The target is a thioesterase domain-containing protein from Corynebacterium.

Target sequence: MEIINWYRKASERDLSADELDVLNGQKVGLAGHLGIEFSALGPESAAARLEVGREHLQPAGLVNGGVFASIGETVASVAGIVRAGGVAVVGVNNDTNFIRSVRSGVIEATAEPIQLGRRTQLWRVDMRNEDRLAAQTILRTMVVG

Starting minibinder: MDEFERLREEIKEEVRELIRAVVSDPDRRRRLYDDLIEDIDDVVDFYRRRAASGYDRERALAAIQRFRQDLRAALAALAN

The two are predicted to dock like this:
């Protein structure tokens, strides 16, 4: 199933754990290369996780800031696509604050809408490690379709 | 006219001109403009209400200006 069809299905109902396993197994694009996996996706929810590995670390052994920005971009963009009924969105501005360093473990991300318009969307993605806030993205997107 | 209303009208006019410049189909122009007019009104109203309830007025106006900049960037990306 093409990935856009998963997002369209998610616009109608929460995806099951089995459906999320299939979606995550497709390893599409940058998100797939980084190992970002959705843990919830549906009309009112978008959450993902990333298991920190060596490829995510900057030379001093901390998760690279760009990884947080990429998680935020992915989760908020997909939340935006789902909320638009499976219609494509483009990122307009990604403002990611780095709050606490991460060395290992899992980064868990959740997206919440700040403002949803006909075309423009503003999303907040909180990223936590060991239940502590590590980063936060504010992403503005626009529905293009 | 207060500053929020001035910005509202300025952004609407700029969006109208940008859409005309980057979208050639008249029906697509009209649909996009109608959608964005609602978004502009929603954003301006949101920050106007926050400023009235004690949120820093200059921060509210700056947030609307950031939205304006983001709209310009998004519309410019449609040029093709």
């Amino acid at each position: 199933m093409e990935i856009i069809n998963w997002y369209r299905k998610a616009s109608e109902r929460d995806l099951s754990a089995d459906e999320l396993d299939v979606l995550n197994g497709q390893k599409v694009g940058l998100a797939g290369h980084l190992g970002i996996e959705f843990s919830a996706l549906g009309p009112e929810s978008a959450a993902a996780r990333l298991e920190v590995g060596r490829e995510h670390l900057q030379p001093a052994g901390l998760v690279n800031g760009g990884v947080f920005a990429s998680i935020g971009e992915t989760v908020a963009s997909v939340a935006g696509i789902v909320r638009a009924g499976g219609v494509a969105v483009v990122g307009v501005n990604n403002d990611t604050n780095f709050i606490r360093s991460v060395r290992s473990g899992v980064i868990e991300a959740t997206a919440e809408p700040i403002q949803l318009g006909r075309r423009t969307q503003l999303w907040r993605v909180d990223m936590r490690n060991e239940d502590r806030l590590a980063a936060q993205t504010i992403l503005r997107t626009m529905v293009v379709g | 006219m207060d500053e929020f209303e001035r910005l509202r009208e300025e952004i609407k006019e700029e969006v109208r001109e940008l859409i005309r410049a980057v979208v050639s189909d008249p029906d697509r122009r009209r649909r996009l403009y109608d959608d964005l007019i609602e978004d502009i009104d929603d954003v301006v109203d949101f920050y106007r209400r926050r400023a009235a309830s004690g949120y820093d007025r200059e921060r509210a106006l700056a947030a609307i200006q950031r939205f304006r900049q983001d709209l310009r960037a998004a519309l410019a990306a449609l040029a093709n």

All structures and outcomes here are computed rather than measured, with each effect inferred by comparing predicted interfaces.

## Variant 1: Q69R

Problem: The starting design is the reference, the best design so far. What does Q69R, in binder helix 3, do to it?

Solution: The variant ranks about level, so the reference stays. Neither Q69 nor R69 holds a steady contact with the target, which probably leaves the added charge little to do. Binder D70 gains packing against target N93, without a clear benefit.

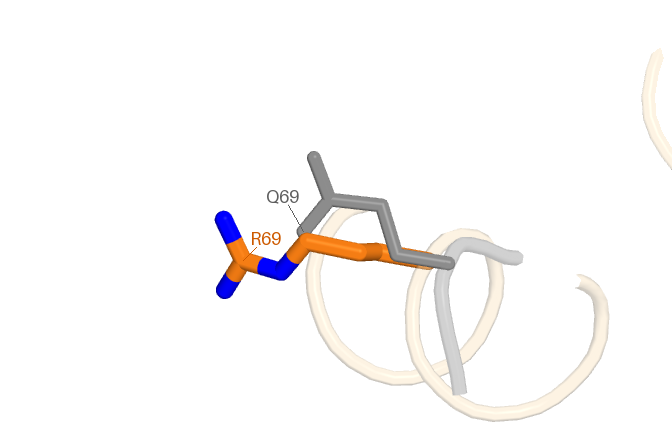
Q69R, with the old side chain gray and the new one orange; target residues, blue in these close-ups, are too distant to be drawn. These views use one predicted model apiece and draw its polar contacts as dashes; the text follows the consensus of the predictions, so the two can differ.

## Variant 2: D39E

Problem: Does it matter if D39E lengthens an acidic side chain in helix 2?

Solution: The variant ranks lower and is dropped. Binder D39 packs against the target's G117 and R118, and hydrogen-bonds to the backbone of R118, R119 and T120 and to the T120 side chain. With E39, the complex cannot be placed reliably. Glutamate keeps the charge, but its extra methylene probably pushes the carboxylate out of register with this loop.

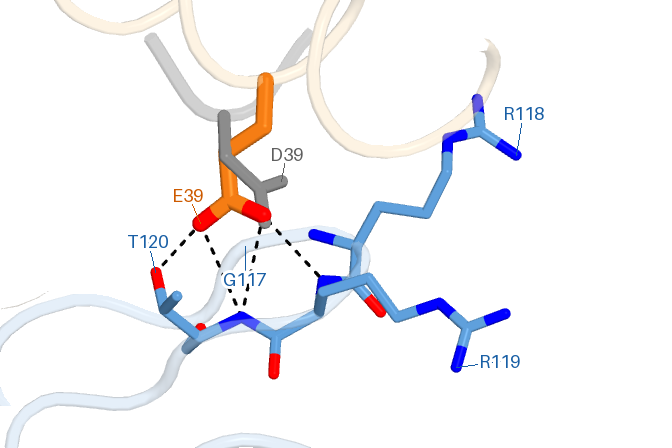
D39E beside target G117, R118, R119 and T120.

## Variant 3: L32E/L36M

Problem: How does the binder fare with L32E/L36M, both in helix 2?

Solution: These mutations are expected to reduce affinity and are not kept. In the reference, both leucines lie against target R119, and L36 also meets target M142. The variant's position on the target is uncertain. Leucine may suit the nonpolar stretch of the arginine side chain, but either mutation could be responsible.

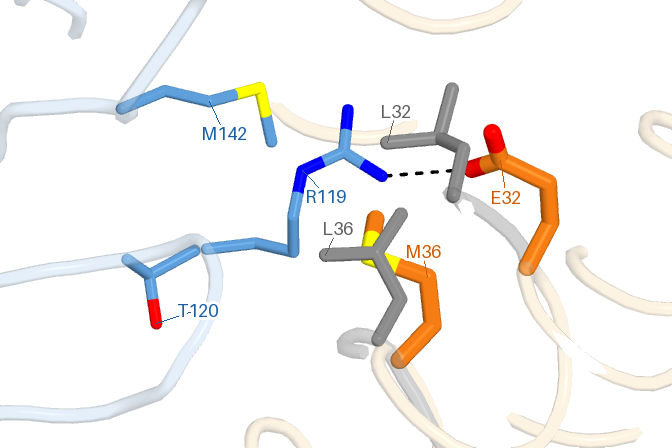
L32E/L36M with target R119, T120 and M142.

## Variant 4: D39E/R66A

Problem: What happens when D39E is combined with R66A in helix 3?

Solution: The pair ranks far lower and is discarded. Binder D39's hydrogen bonds to the target loop are again at stake, whereas R66 has no steady target contact to lose. The drop exceeds that of D39E alone, hinting at a cost from R66A, but no dependable complex emerges to explain it.

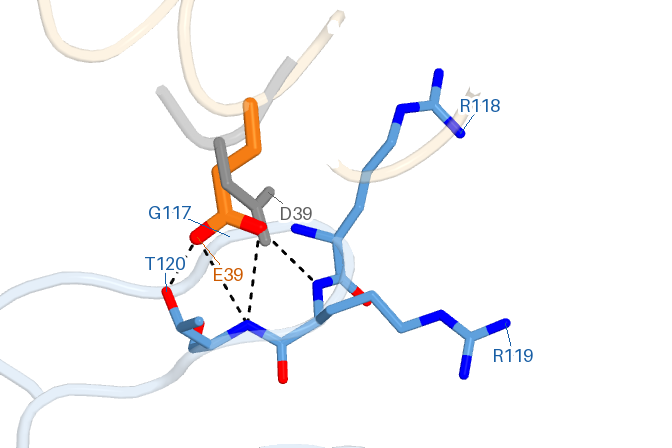
The D39E mutation of this pair, with target G117, R118, R119 and T120.

## Variant 5: D39N/F67Y

Problem: What follows from D39N/F67Y, an amide for an acid in helix 2 and an added hydroxyl in helix 3?

Solution: A large loss of affinity is predicted, and the reference stands. Asparagine lacks the charge that binder D39 offers the target's backbone NH groups, and tyrosine adds polarity where binder F67 rests on target T120 and R140. The variant has no trustworthy placement, and the two effects cannot be separated.

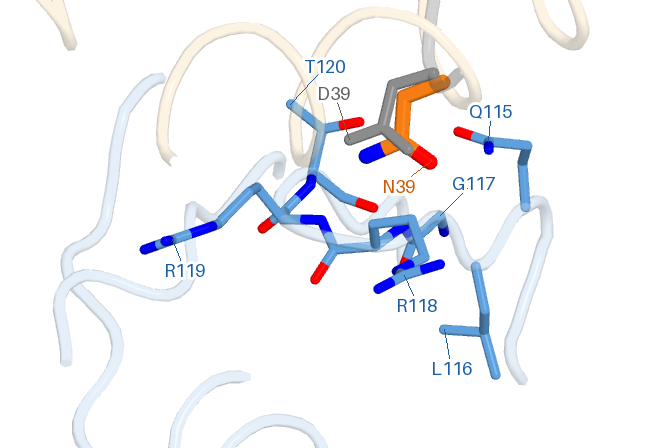
D39N, laid onto the earlier design's pose, with target Q115 through T120.

## Variant 6: L32V

Problem: How does shortening a helix 2 side chain with L32V affect the ranking?

Solution: It makes little difference, and L32 stays. Binder L32 packs against target R119, which V32 only grazes, while binder L78 gains contact with target M142. Either full packing at position 32 is dispensable or the new contact makes up for it.

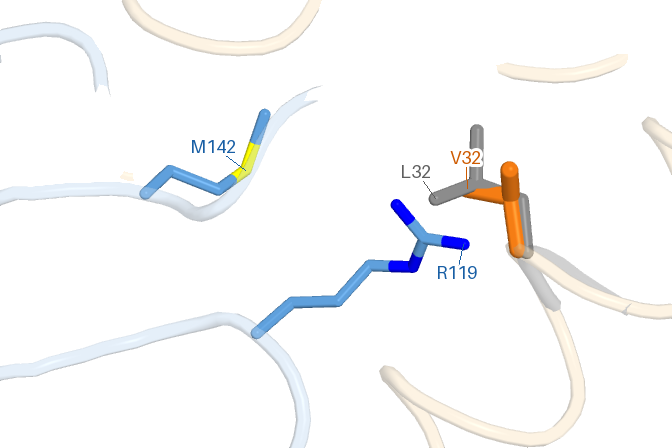
L32V with target R119 and M142.

## Variant 7: F67L/L75R

Problem: What is the effect of F67L/L75R, both in helix 3?

Solution: The variant ranks much lower and is set aside. Leucine replaces the flat ring that binder F67 lays against target T120 and R140, and arginine puts a charge where binder L75 brushes target M142. Either might disrupt nonpolar packing, though the predicted complex is too uncertain to tell.

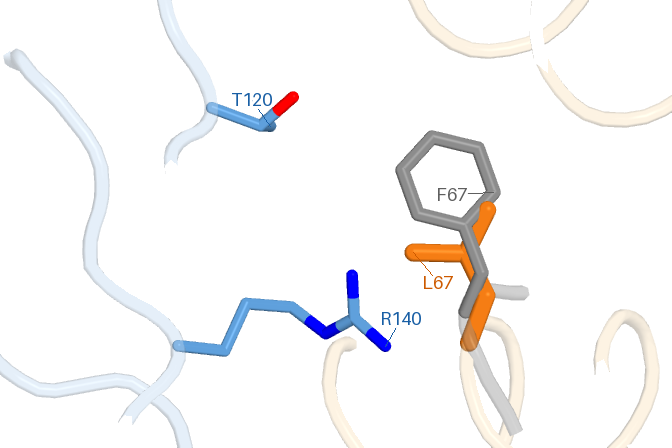
F67L with target T120 and R140.

## Variant 8: E38Q/F67K

Problem: How does E38Q in helix 2, together with F67K in helix 3, compare with the reference?

Solution: It is expected to reduce affinity sharply and is not adopted. Binder E38 forms a salt bridge with target R118, which neutral glutamine cannot do. Lysine replaces the F67 ring with a positive charge that target R140 could repel. Both are plausible costs, but no reliable arrangement is found for the variant.

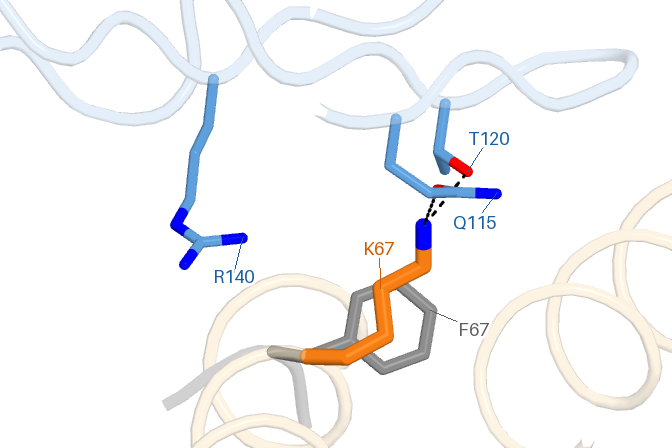
F67K with target Q115, T120 and R140.

## Variant 9: D42E/F67N

Problem: Where does D42E/F67N rank, with mutations in helices 2 and 3?

Solution: It ranks far lower, with no convincing placement, and the reference holds. Binder D42 only skims target Q115, while F67 has a firmer role against target T120 and R140. Tyrosine, leucine, lysine and asparagine at 67 all accompany large losses, suggesting a specific fit for phenylalanine, although each comes with another mutation.

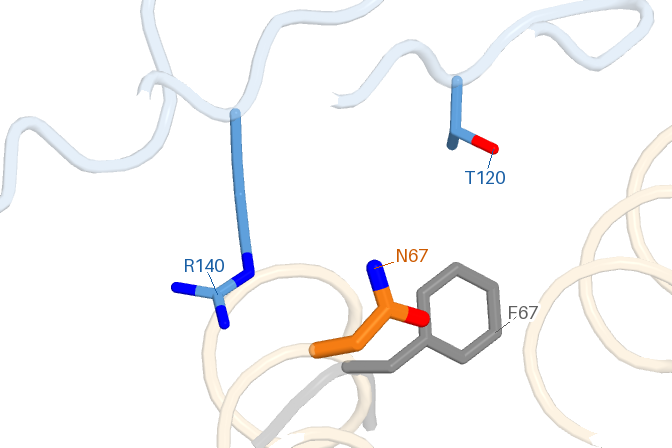
F67N with target T120 and R140.

## Variant 10: F46L

Problem: What does F46L, an aromatic-to-aliphatic exchange in helix 2, do?

Solution: It is expected to enhance affinity, and the variant becomes the reference. Binder F46 has no steady target contact, whereas L46 packs against target I114. Binder V43 also gains packing against target Q115. The smaller, branched side chain probably lets this part of the helix settle onto the target strand.

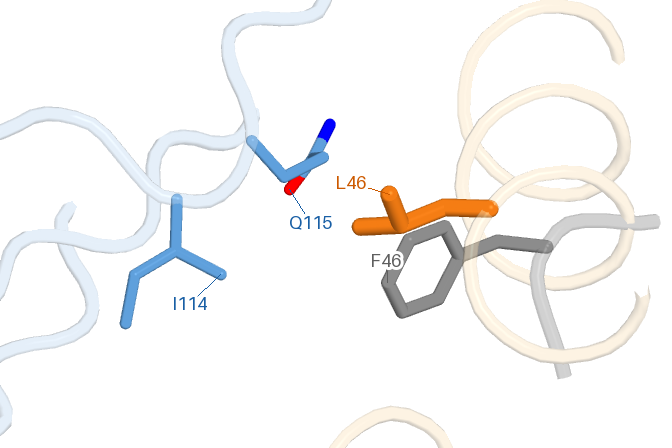
F46L with target I114 and Q115.

## Variant 11: D39L

Problem: With L46 in place, how does D39L in helix 2 fare?

Solution: Predicted affinity falls steeply, so D39 is retained. Leucine resembles aspartate in shape but cannot accept hydrogen bonds from target R118, R119 and T120, and the binder's placement becomes uncertain. Together with D39E, this suggests that the loop needs both the polar group and its short reach.

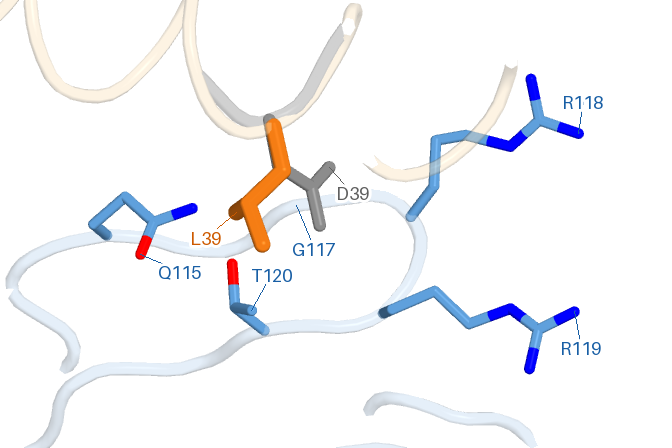
D39L, laid onto the earlier design's pose, with target Q115, G117, R118, R119 and T120.

## Variant 12: D42F/V43H

Problem: What comes of putting two rings into helix 2 with D42F/V43H?

Solution: The variant ranks far lower and is dropped. In the reference, binder D42 lightly touches target Q115 and L116, and binder V43 sits against Q115. Larger side chains may crowd this strand, but without a reliable complex neither mutation can be singled out.

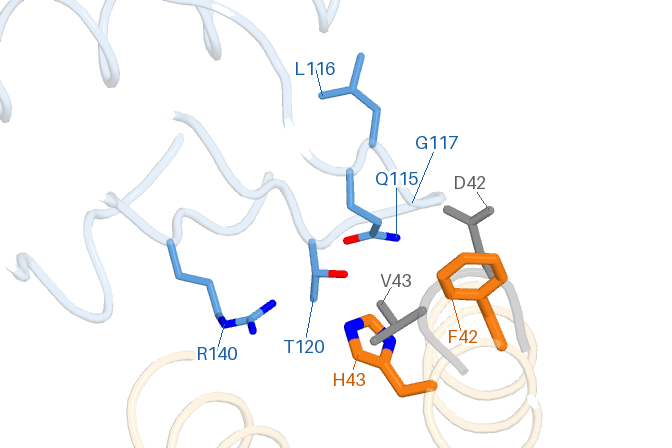
D42F/V43H with target Q115, L116, G117, T120 and R140.

## Variant 13: A74S

Problem: How much does the hydroxyl added by A74S in helix 3 matter?

Solution: This mutation is expected to reduce affinity greatly, so A74 stays. Binder A74 packs against target V92, while S74 meets target M142 instead. The hydroxyl may be poorly accommodated among these nonpolar side chains, although the contact shift alone hardly explains so large a drop.

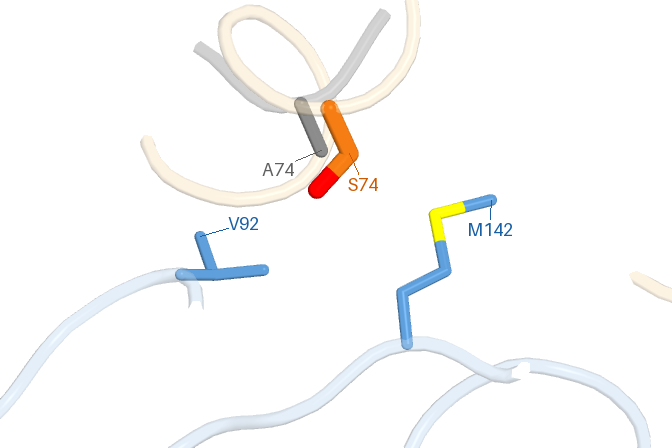
A74S with target V92 and M142.

## Variant 14: D35N/L46E

Problem: What happens when D35N/L46E removes one acid from helix 2 and adds another?

Solution: The variant ranks much lower and is not kept. Binder N35 still packs against target R118 and R119 but loses the salt bridges of D35. Binder E46 gives up the leucine's contact with target I114, a poor partner for a charge. Binder A74 gains contact with target M142, apparently too little to compensate. Either mutation could drive the loss.

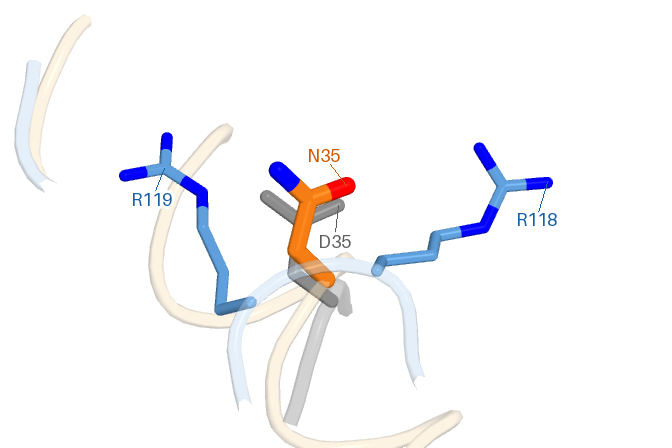
D35N with target R118 and R119.

## Variant 15: D35E/D70E

Problem: What does D35E/D70E achieve by lengthening an acid in each of helices 2 and 3?

Solution: It ranks lower, leaving the reference unchanged. Binder E35 keeps the packing and salt bridges with target R118 and R119. Binder E70 keeps the contact with target V92 and the salt bridge to R140, and also reaches N93. These contacts do not explain the decline; longer side chains may simply cost more to hold still.

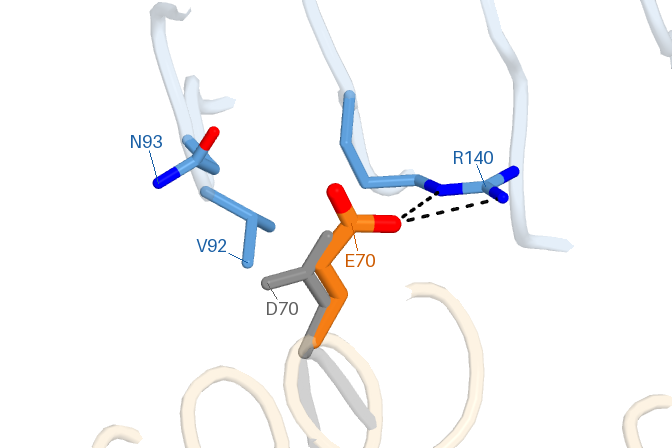
D70E with target V92, N93 and R140.

## Variant 16: R66Q/A73T

Problem: How does the binder respond to R66Q/A73T in helix 3?

Solution: The pair is expected to enhance affinity and is carried forward as the reference. Binder T73 packs against target V92, where A73 has no steady contact. Binder R66 grazes target R140, and Q66 grazes both R140 and N93. Binder D70 gains packing and a hydrogen bond with target N93. Added packing and less charge repulsion near R140 may both help, but neither mutation is tested alone.

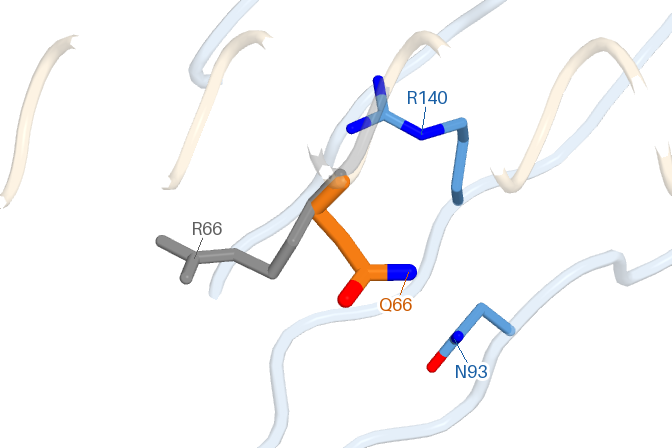
R66Q with target N93 and R140.

## Variant 17: A74G

Problem: What does removing a methyl group from helix 3 with A74G do?

Solution: The ranking is essentially unchanged, and the reference keeps A74. Alanine packs against target V92, whereas G74 only brushes V92 and M142. Binder L75 gains packing against target M142, while binder D70 loses its hydrogen bond to target N93. Alongside A74S, this suggests that losing the methyl is easier than adding a hydroxyl, though the references differ.

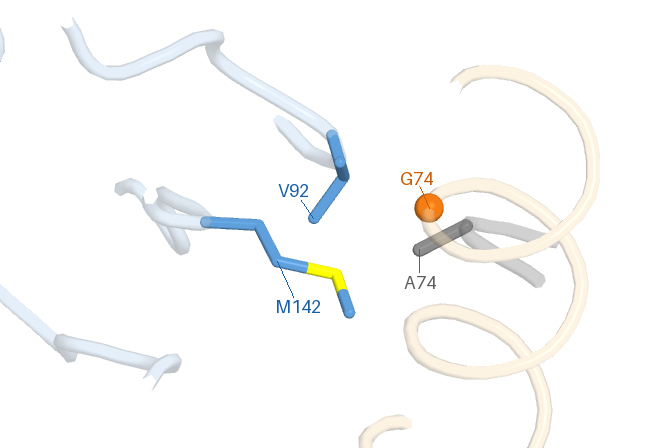
A74G with target V92 and M142.

## What the target wants

The best design is F46L/R66Q/A73T, which ranks far higher than the start and has a confidently predicted interface.

Final sequence: MDEFERLREEIKEEVRELIRAVVSDPDRRRRLYDDLIEDIDDVVDLYRRRAASGYDRERALAAIQQFRQDLRTALAALAN

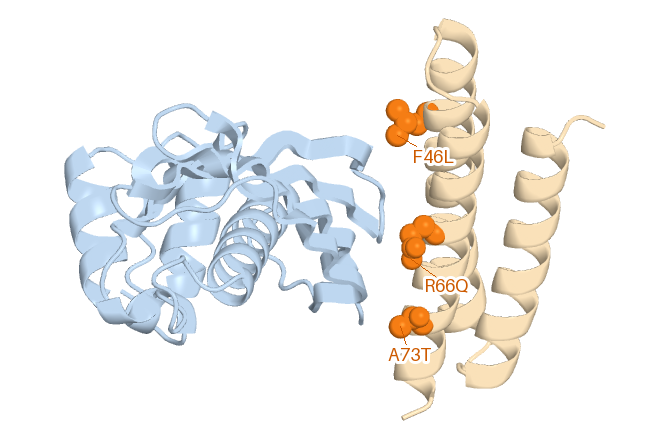
The whole final complex, with the target pale blue, the binder pale orange and side chains that differ from the start as orange spheres.

Along helix 2, the predictions favor acids facing the target's G117–R119 loop. Binder D39 has the clearest support, its short carboxylate hydrogen-bonding to the loop backbone and T120. Binder D35 and E38 add salt bridges to the loop's arginines, with L32 and L36 against target R119; valine is tolerated at 32. Further along, binder V43 and L46 provide compact nonpolar packing against target Q115 and I114.

Along helix 3, the predictions favor binder F67 against target T120 and R140, and D70 pairing with R140 and N93. Target V92 is met by T73 and a small side chain without a hydroxyl at 74, while neutral Q66 sits near R140.

The clearest mutations to avoid are glutamate or leucine at binder position 39 and serine at 74. On the weaker evidence of paired mutations, the predictions also disfavor replacing F67, neutralizing D35 or E38, lengthening D35 or D70, placing rings at 42 and 43, and putting a charge at 46.